# Shaping a Minibinder for LpsA

The target is LpsA, a lipooligosaccharide biosynthesis protein from Pseudomonadota; the sequence used here may be one domain of it. The binding site consists of a largely hydrophobic helical stretch near the C-terminus, together with nearby loops that carry basic side chains.

Target sequence: MLKNYVISLAHHSKRQSHIQQEFAKQHIPFTFFSAVTPDKNTQVAQRLAIDITKSVSSDTEIACFLSHVSLWQRCLDENLDYIGIYEDDIFLGQQFELLIRQTDVLQSQAIDILKLEKVSPRVHLAHPIVLPQSKRTIYELKSRHLGGAGYLLSHRACQYLLQYIRNLPQLEAVDVMLFDVGKYPKALPVYQLVPAIVIQEHHLLPQVALASSLQATRSQEIKRPLTGLQKIKREVLRATRPLYMTNITFE

Starting binder, 91 residues: SRLGPEDFRKVLESMDEEDAKSFLKMLGMEEDTSVDDLSDEEIEKNFDQVMYALYAEGGDEILKKMAEKEGEEILIKFLEALKEYAEKIQQ

A model of the two together, with the target as the first chain:
Amino acid sequence: MLKNYVISLAHHSKRQSHIQQEFAKQHIPFTFFSAVTPDKNTQVAQRLAIDITKSVSSDTEIACFLSHVSLWQRCLDENLDYIGIYEDDIFLGQQFELLIRQTDVLQSQAIDILKLEKVSPRVHLAHPIVLPQSKRTIYELKSRHLGGAGYLLSHRACQYLLQYIRNLPQLEAVDVMLFDVGKYPKALPVYQLVPAIVIQEHHLLPQVALASSLQATRSQEIKRPLTGLQKIKREVLRATRPLYMTNITFE
Amino acid sequence: SRLGPEDFRKVLESMDEEDAKSFLKMLGMEEDTSVDDLSDEEIEKNFDQVMYALYAEGGDEILKKMAEKEGEEILIKFLEALKEYAEKIQQ
């Protein structure tokens, strides 16, 4: 059994109405989860047996983290096979229903952690698993792909991740601990859906895309001469990127 | 995608044997380890370490530490071999 939960503040009526429309278009049931607020951080952390004094994050970021972890625990408490976890500012892609109704395929392929969201344009992906009833492929995520606005966890993943974060010497943003796979290696593979089927609103807006393009252009202006090692690194990156990195799209 | 652990093995095989052994030692293998001594799991681990140093945020510090400890010359030789391999397979 799979259940979908959307993290939202109770008073965010426009965002909640948007989510109701997005999930209704896809014919997929969901439940709102009331986002943890910073004044509840200590109480929620104690209930989840998580030491938030280890966190380097702001109180608001800790609240976001605890909202996600509370849903990992809910997957166990409700004895779900899978939980879908979403933030309230997303759009759902084409044929979302076909993906969500295939939990038997996900289980047979041992897909425990599946990122549904596009944030970055390029990541390293390996070991494709084609979904024959959709236009999508599942890959192992081999490089950093941040963002926590849409992902699926199996029951096994929720058990594993709760213990994983309790054993970390330091805590930070939940999407970093989940999806910076190089910095936070896991015993369970992290997977990426391609094309992605979840995207946050600000990644669809032309103003965000333009601002990112201008910032990327300015950040390429390097004033220092390159060393021999830096020159060869730059050349290797140029030569290997088309072979190593995959462009992620949203549909 | 089109560059994976078996390509890393081929890059090491293209190098002078002693240079490849020195590079593998730089990655944490035992002294005098040859490419032929590596399991598929060890090749994948070493490939992932190299690509992490190249692509990850903070990877420049990893590369600098490798160059300072084990010798910049060996690191540059490997990176040149990787570049040449990558260019060749795209032709």

The binder meets the site mainly through helices 3 and 5, with help from helix 4 and its N-terminus. Each variant is compared with the template, the best design so far, and mutations always refer to the binder. All structures and binding effects described here are computed, and only experiments could confirm them.

## 1. R2F and L79M

Arg2, in the binder's N-terminal loop, grazes target Leu243, while Leu79 in helix 5 rests against target Ile232 and Val236. The variant comes out behind in the prediction. Phe2 sits more firmly on Leu243, but Met79 trades Val236 for target Leu229 and Lys233. That trade may be costly, although either mutation could be responsible.

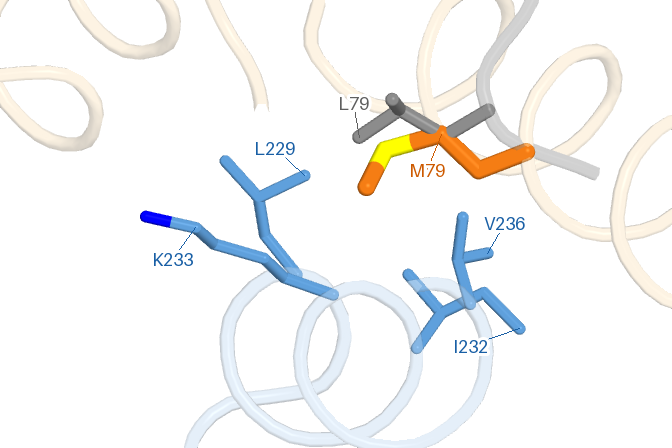
L79M beside target Leu229, Ile232, Lys233 and Val236, with the old side chain gray, the new one orange and target residues blue. The close-ups each come from a single predicted structure, whose polar contacts are dashed; a bond that most other predictions lack is treated as absent in the text.

## 2. E41K and K64E

Neither Glu41 in binder helix 3 nor Lys64 in helix 4 makes lasting contact with the target. Reversing both charges is predicted to boost binding, and this variant becomes the template. Lys41 still has no regular partner, and Glu64 only brushes target Leu229. Elsewhere, binder Ser1 gains a hydrogen bond to the backbone of target Leu243, and binder Leu3 reaches target Tyr244. The mutated residues' own contacts do not explain the gain.

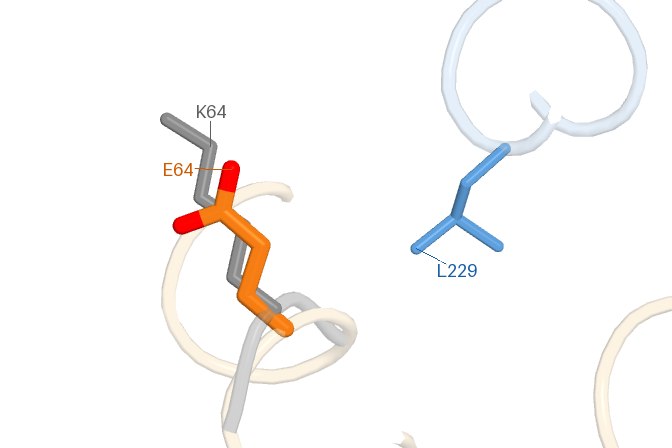
K64E near target Leu229.

## 3. D48I and Q90E

Asp48 in helix 3 forms a salt bridge with target Lys142. Gln90 in helix 5 hydrogen-bonds to the backbone of target Ala239 and lies against target Leu243. By the model, this variant is far less likely to bind, and it cannot be placed reliably. Isoleucine cannot form the salt bridge, and glutamate cannot donate a hydrogen bond to a backbone carbonyl; either loss might matter.

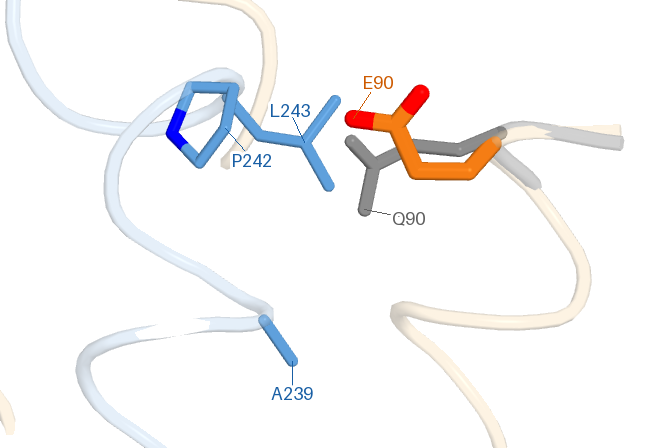
Q90E laid onto the template's pose, with target Ala239, Pro242 and Leu243.

## 4. K83L

Lys83 in helix 5 lies along target Glu235 and forms a salt bridge with it. Leucine comes out ahead in the prediction and joins E41K and K64E in the template. Leu83 touches both Glu235 and target Val236, although contacts fade between binder Leu54 and Val236 and between binder Ala86 and target Thr240. Covering hydrophobic surface here is probably worth more than a salt bridge that competes with water.

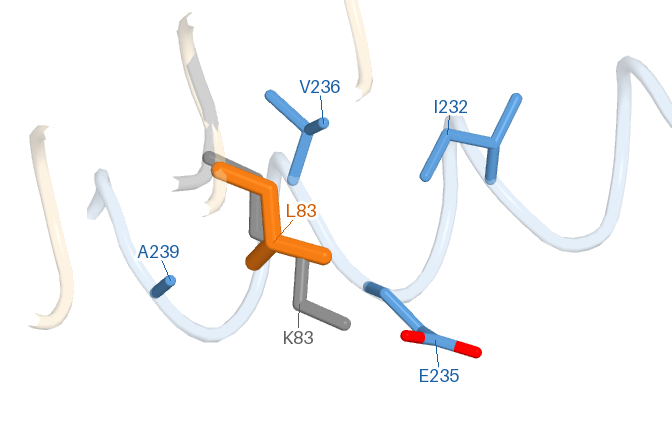
K83L among target Ile232, Glu235, Val236 and Ala239.

## 5. E30P and E80K

Glu30, in a binder loop, has no consistent target partner, and Glu80 in helix 5 leans on target Ile232. Predicted binding is essentially unchanged, so the template stays. Pro30 likewise finds no partner, and Lys80 keeps the Ile232 contact.

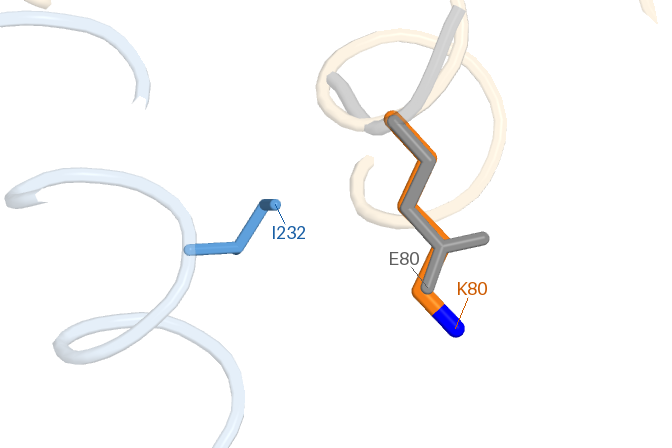
E80K next to target Ile232.

## 6. L54F and A86I

Leu54 in helix 3 lightly contacts target Lys233, Val236 and Leu237, and Ala86 in helix 5 meets target Ala239. Enlarging both is predicted to diminish binding sharply. Phe54 presses closer to the same neighbors, and Ile86 adds target Thr240. However, binder Ser1 and Arg2 lose their hydrogen bonds to target Leu243, with Arg2 turning to target Thr246. The added bulk may disturb how the binder sits.

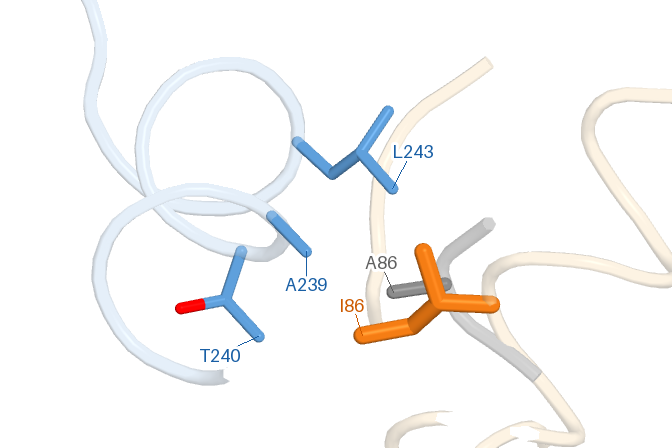
A86I with target Ala239, Thr240 and Leu243.

## 7. E80K

Glu80, the neighbor of target Ile232, now changes alone. The variant comes out about level in the prediction and is not kept. Lysine again touches Ile232, suggesting that this contact uses the hydrocarbon stem common to both side chains.

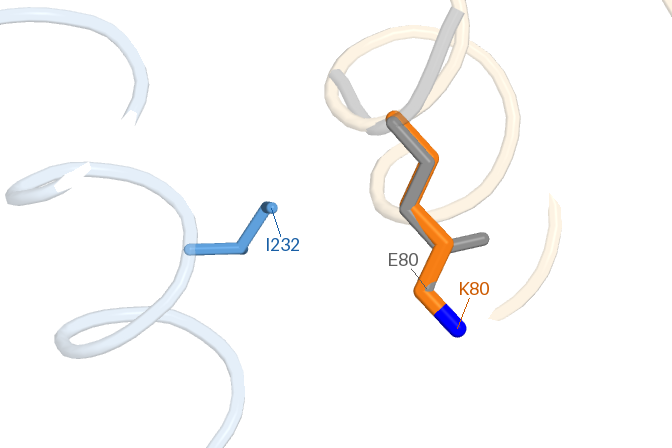
The single mutation E80K beside target Ile232.

## 8. D48W and Y52D

In helix 3, Asp48 pairs with target Lys142, and Tyr52 covers target Gly182. The prediction puts this variant far behind. The binder shifts, bringing Trp48 against target Ala126, His127 and Pro128, while Asp52 takes over Lys142 and hydrogen-bonds to His127. The N-terminal residues Ser1 and Arg2 lose their bonds to target Leu243, and the new contacts apparently cannot compensate for the displacement.

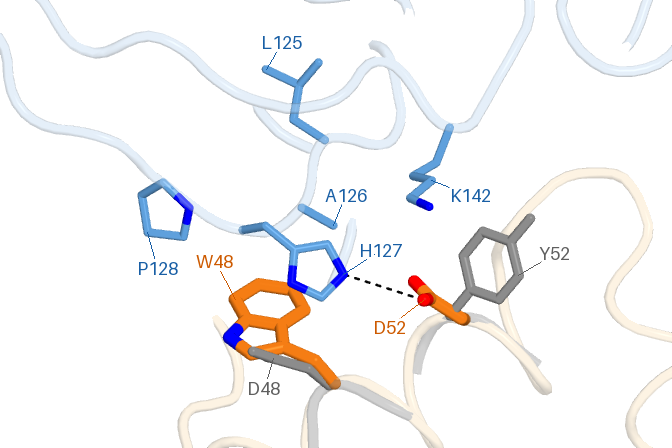
D48W and Y52D, with the old binder laid onto the new pose, near target Leu125, Ala126, His127, Pro128 and Lys142.

## 9. F47Y

Phe47 in helix 3 rests against target Tyr244. Adding a hydroxyl makes the design less likely to bind, by the model. Tyr47 keeps the contact, but binder Ser1 exchanges its hydrogen bond to target Leu243 for bonds to target His124 and the Tyr244 backbone. A polar group may be poorly accommodated at position 47.

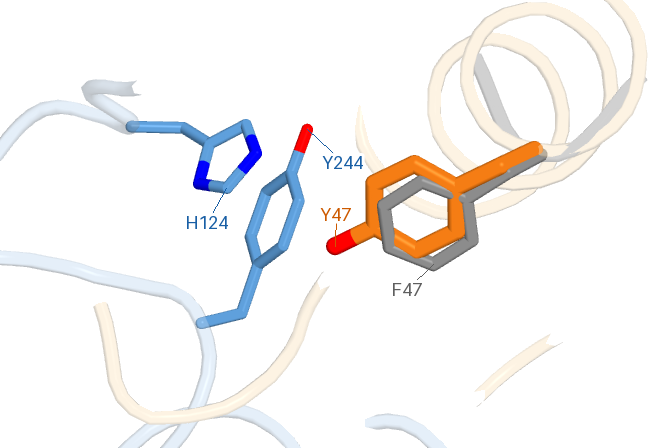
F47Y with target His124 and Tyr244.

## 10. Y55F

Tyr55 in helix 3 nestles among target Leu237, Tyr244 and Met245, and hydrogen-bonds to target Thr240 and the backbone of target Arg241. Removing its hydroxyl leaves predicted binding about the same, and the template retains tyrosine. Phe55 touches all these residues without the hydrogen bonds, so the ring seems to do most of the work.

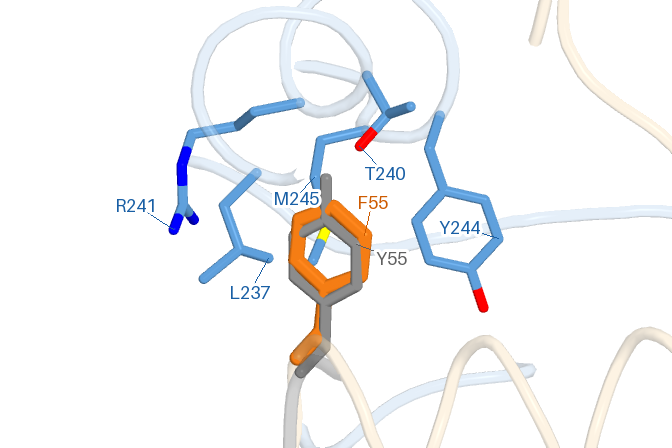
Y55F among target Leu237, Thr240, Arg241, Tyr244 and Met245.

## 11. F47D

Aspartate replaces the Phe47 ring that meets target Tyr244. The mutation is predicted to diminish binding greatly, and no dependable arrangement of the complex emerges. Together with F47Y, this suggests that the position needs a nonpolar side chain.

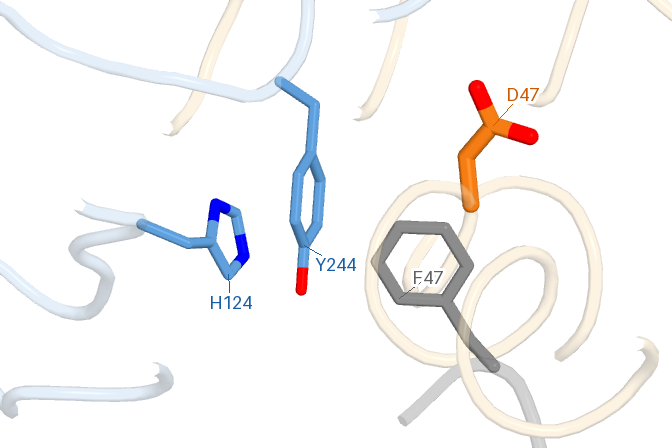
F47D laid onto the template's pose, beside target His124 and Tyr244.

## 12. E44K and Q90F

Glu44 in helix 3 hydrogen-bonds to target His127 and forms a salt bridge with target Lys142, while Gln90 engages target Ala239 and Leu243. This pair falls far behind in the prediction, leaving the binder's placement uncertain. Lys44 may repel Lys142, and the Phe90 side chain cannot bond to the Ala239 backbone, but the effects cannot be separated.

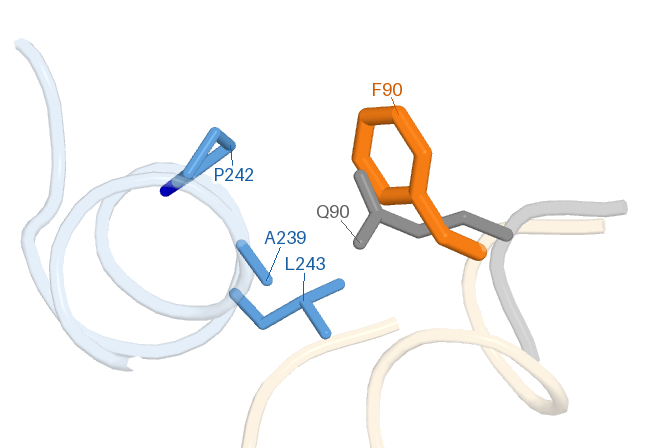
Q90F with target Ala239, Pro242 and Leu243.

## 13. Y52F and I76F

Tyr52 contacts target Gly182, and Ile76 in helix 5 contacts target Leu229. With phenylalanine at both positions, the model finds binding much less likely and gives no trustworthy geometry. The missing hydroxyl at 52, crowding at 76, or both could be the cause.

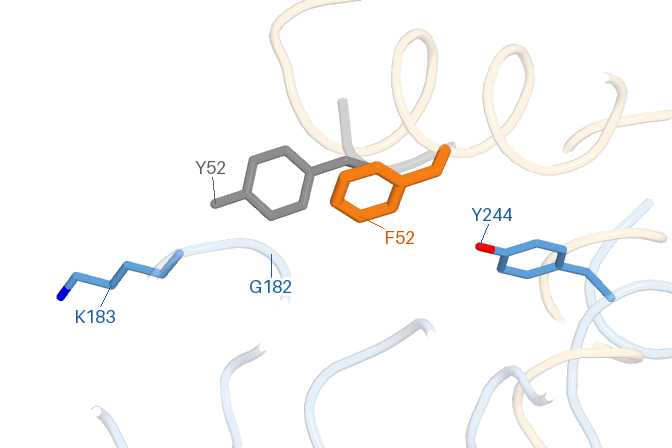
Y52F laid onto the template's pose, near target Gly182, Lys183 and Tyr244.

## 14. L54D

Leu54 only skims target Lys233, Val236 and Leu237. Aspartate comes out far behind in the prediction, with no well-defined complex. Placing a charge beside hydrophobic residues is probably costly, and the leucine may also support the binder's own fold.

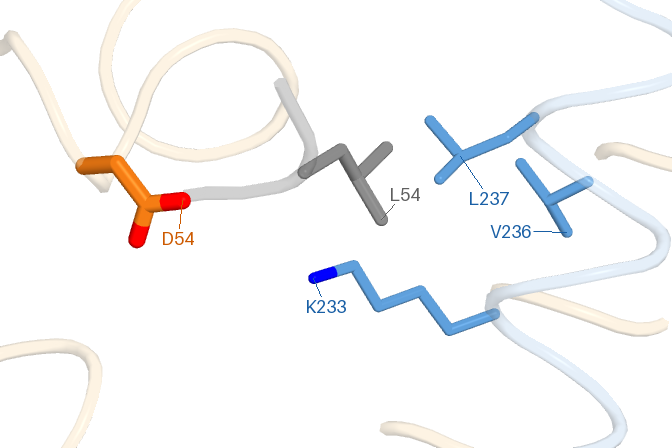
L54D laid onto the template's pose, with target Lys233, Val236 and Leu237.

## 15. E44Y and D60W

Glu44 engages target His127 and Lys142, and Asp60 in helix 4 forms a salt bridge with target Lys233. Making both aromatic is predicted to diminish binding severely. Tyr44 holds no lasting contact, while Trp60 lies against target Leu229 and Lys233, and binder Leu63 loses touch with that lysine. The new packing appears to be a poor substitute for the lost charge pairs.

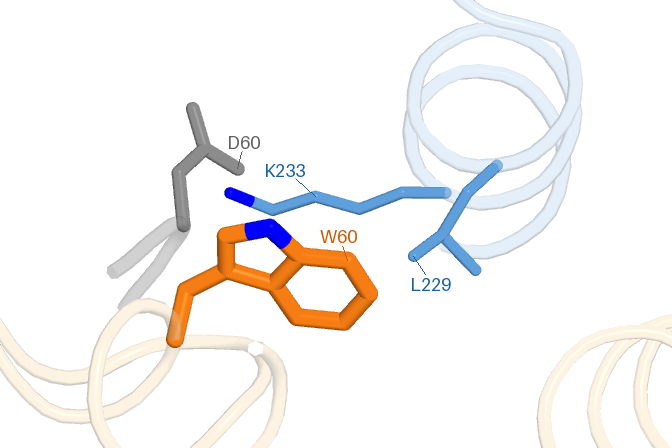
D60W beside target Leu229 and Lys233.

## 16. L79I

Leu79, against target Ile232 and Val236, changes to its isomer. By the model, the variant is far less likely to bind. Ile79 keeps both neighbors, but the binder shifts: its Asp48 reaches target His124, and its Ser1 and Arg2 lose their bonds to target Leu243. Branching closer to the backbone may alter how helix 5 sits, and a need for leucine's shape would also fit variant 1.

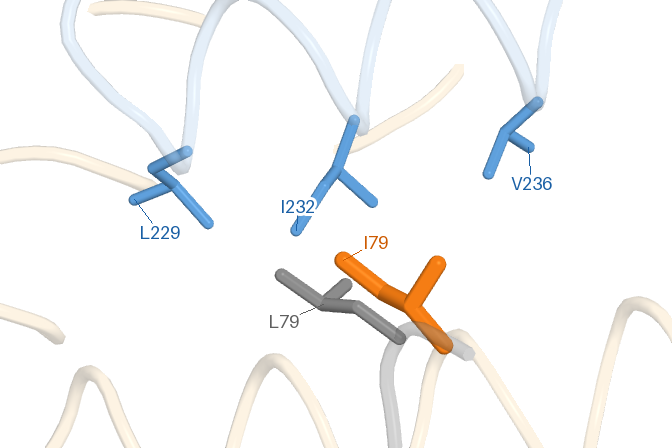
L79I with target Leu229, Ile232 and Val236.

## What the target wants

The best design is variant 4, which carries E41K, K64E and K83L. It comes out far ahead of the starting binder in the prediction, and its interface is modelled with confidence.

Final binder: SRLGPEDFRKVLESMDEEDAKSFLKMLGMEEDTSVDDLSDKEIEKNFDQVMYALYAEGGDEILEKMAEKEGEEILIKFLEALLEYAEKIQQ

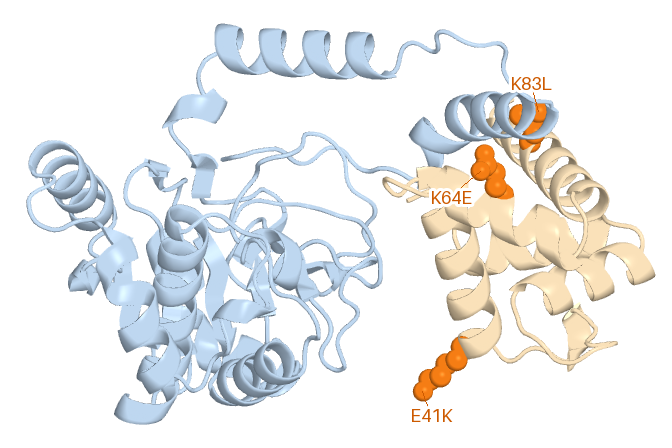
The final complex, with the target pale blue, the binder pale orange and the side chains changed by E41K, K64E and K83L as orange spheres.

The predictions favor a closely fitted hydrophobic face along the target stretch from Leu229 to Tyr244. On the binder, this means phenylalanine at 47, leucine at 54, 79 and 83, and either tyrosine or phenylalanine at 55. Position 80 accepts glutamate or lysine, and Lys41 and Glu64 are favored as a pair.

Around that face, the favored design keeps binder Glu44 and Asp48 opposite target Lys142, and binder Asp60 opposite target Lys233. Binder Tyr52 covers target Gly182, while the binder's Gln90 and N-terminus hydrogen-bond to the target backbone. The evidence for these positions comes from paired mutations or indirect changes, so their individual weights are uncertain.

The predictions argue against polar groups at 47, a negative charge at 54, isoleucine at 79, enlarging 54 and 86 together, and combinations that remove the acids facing the target's lysines.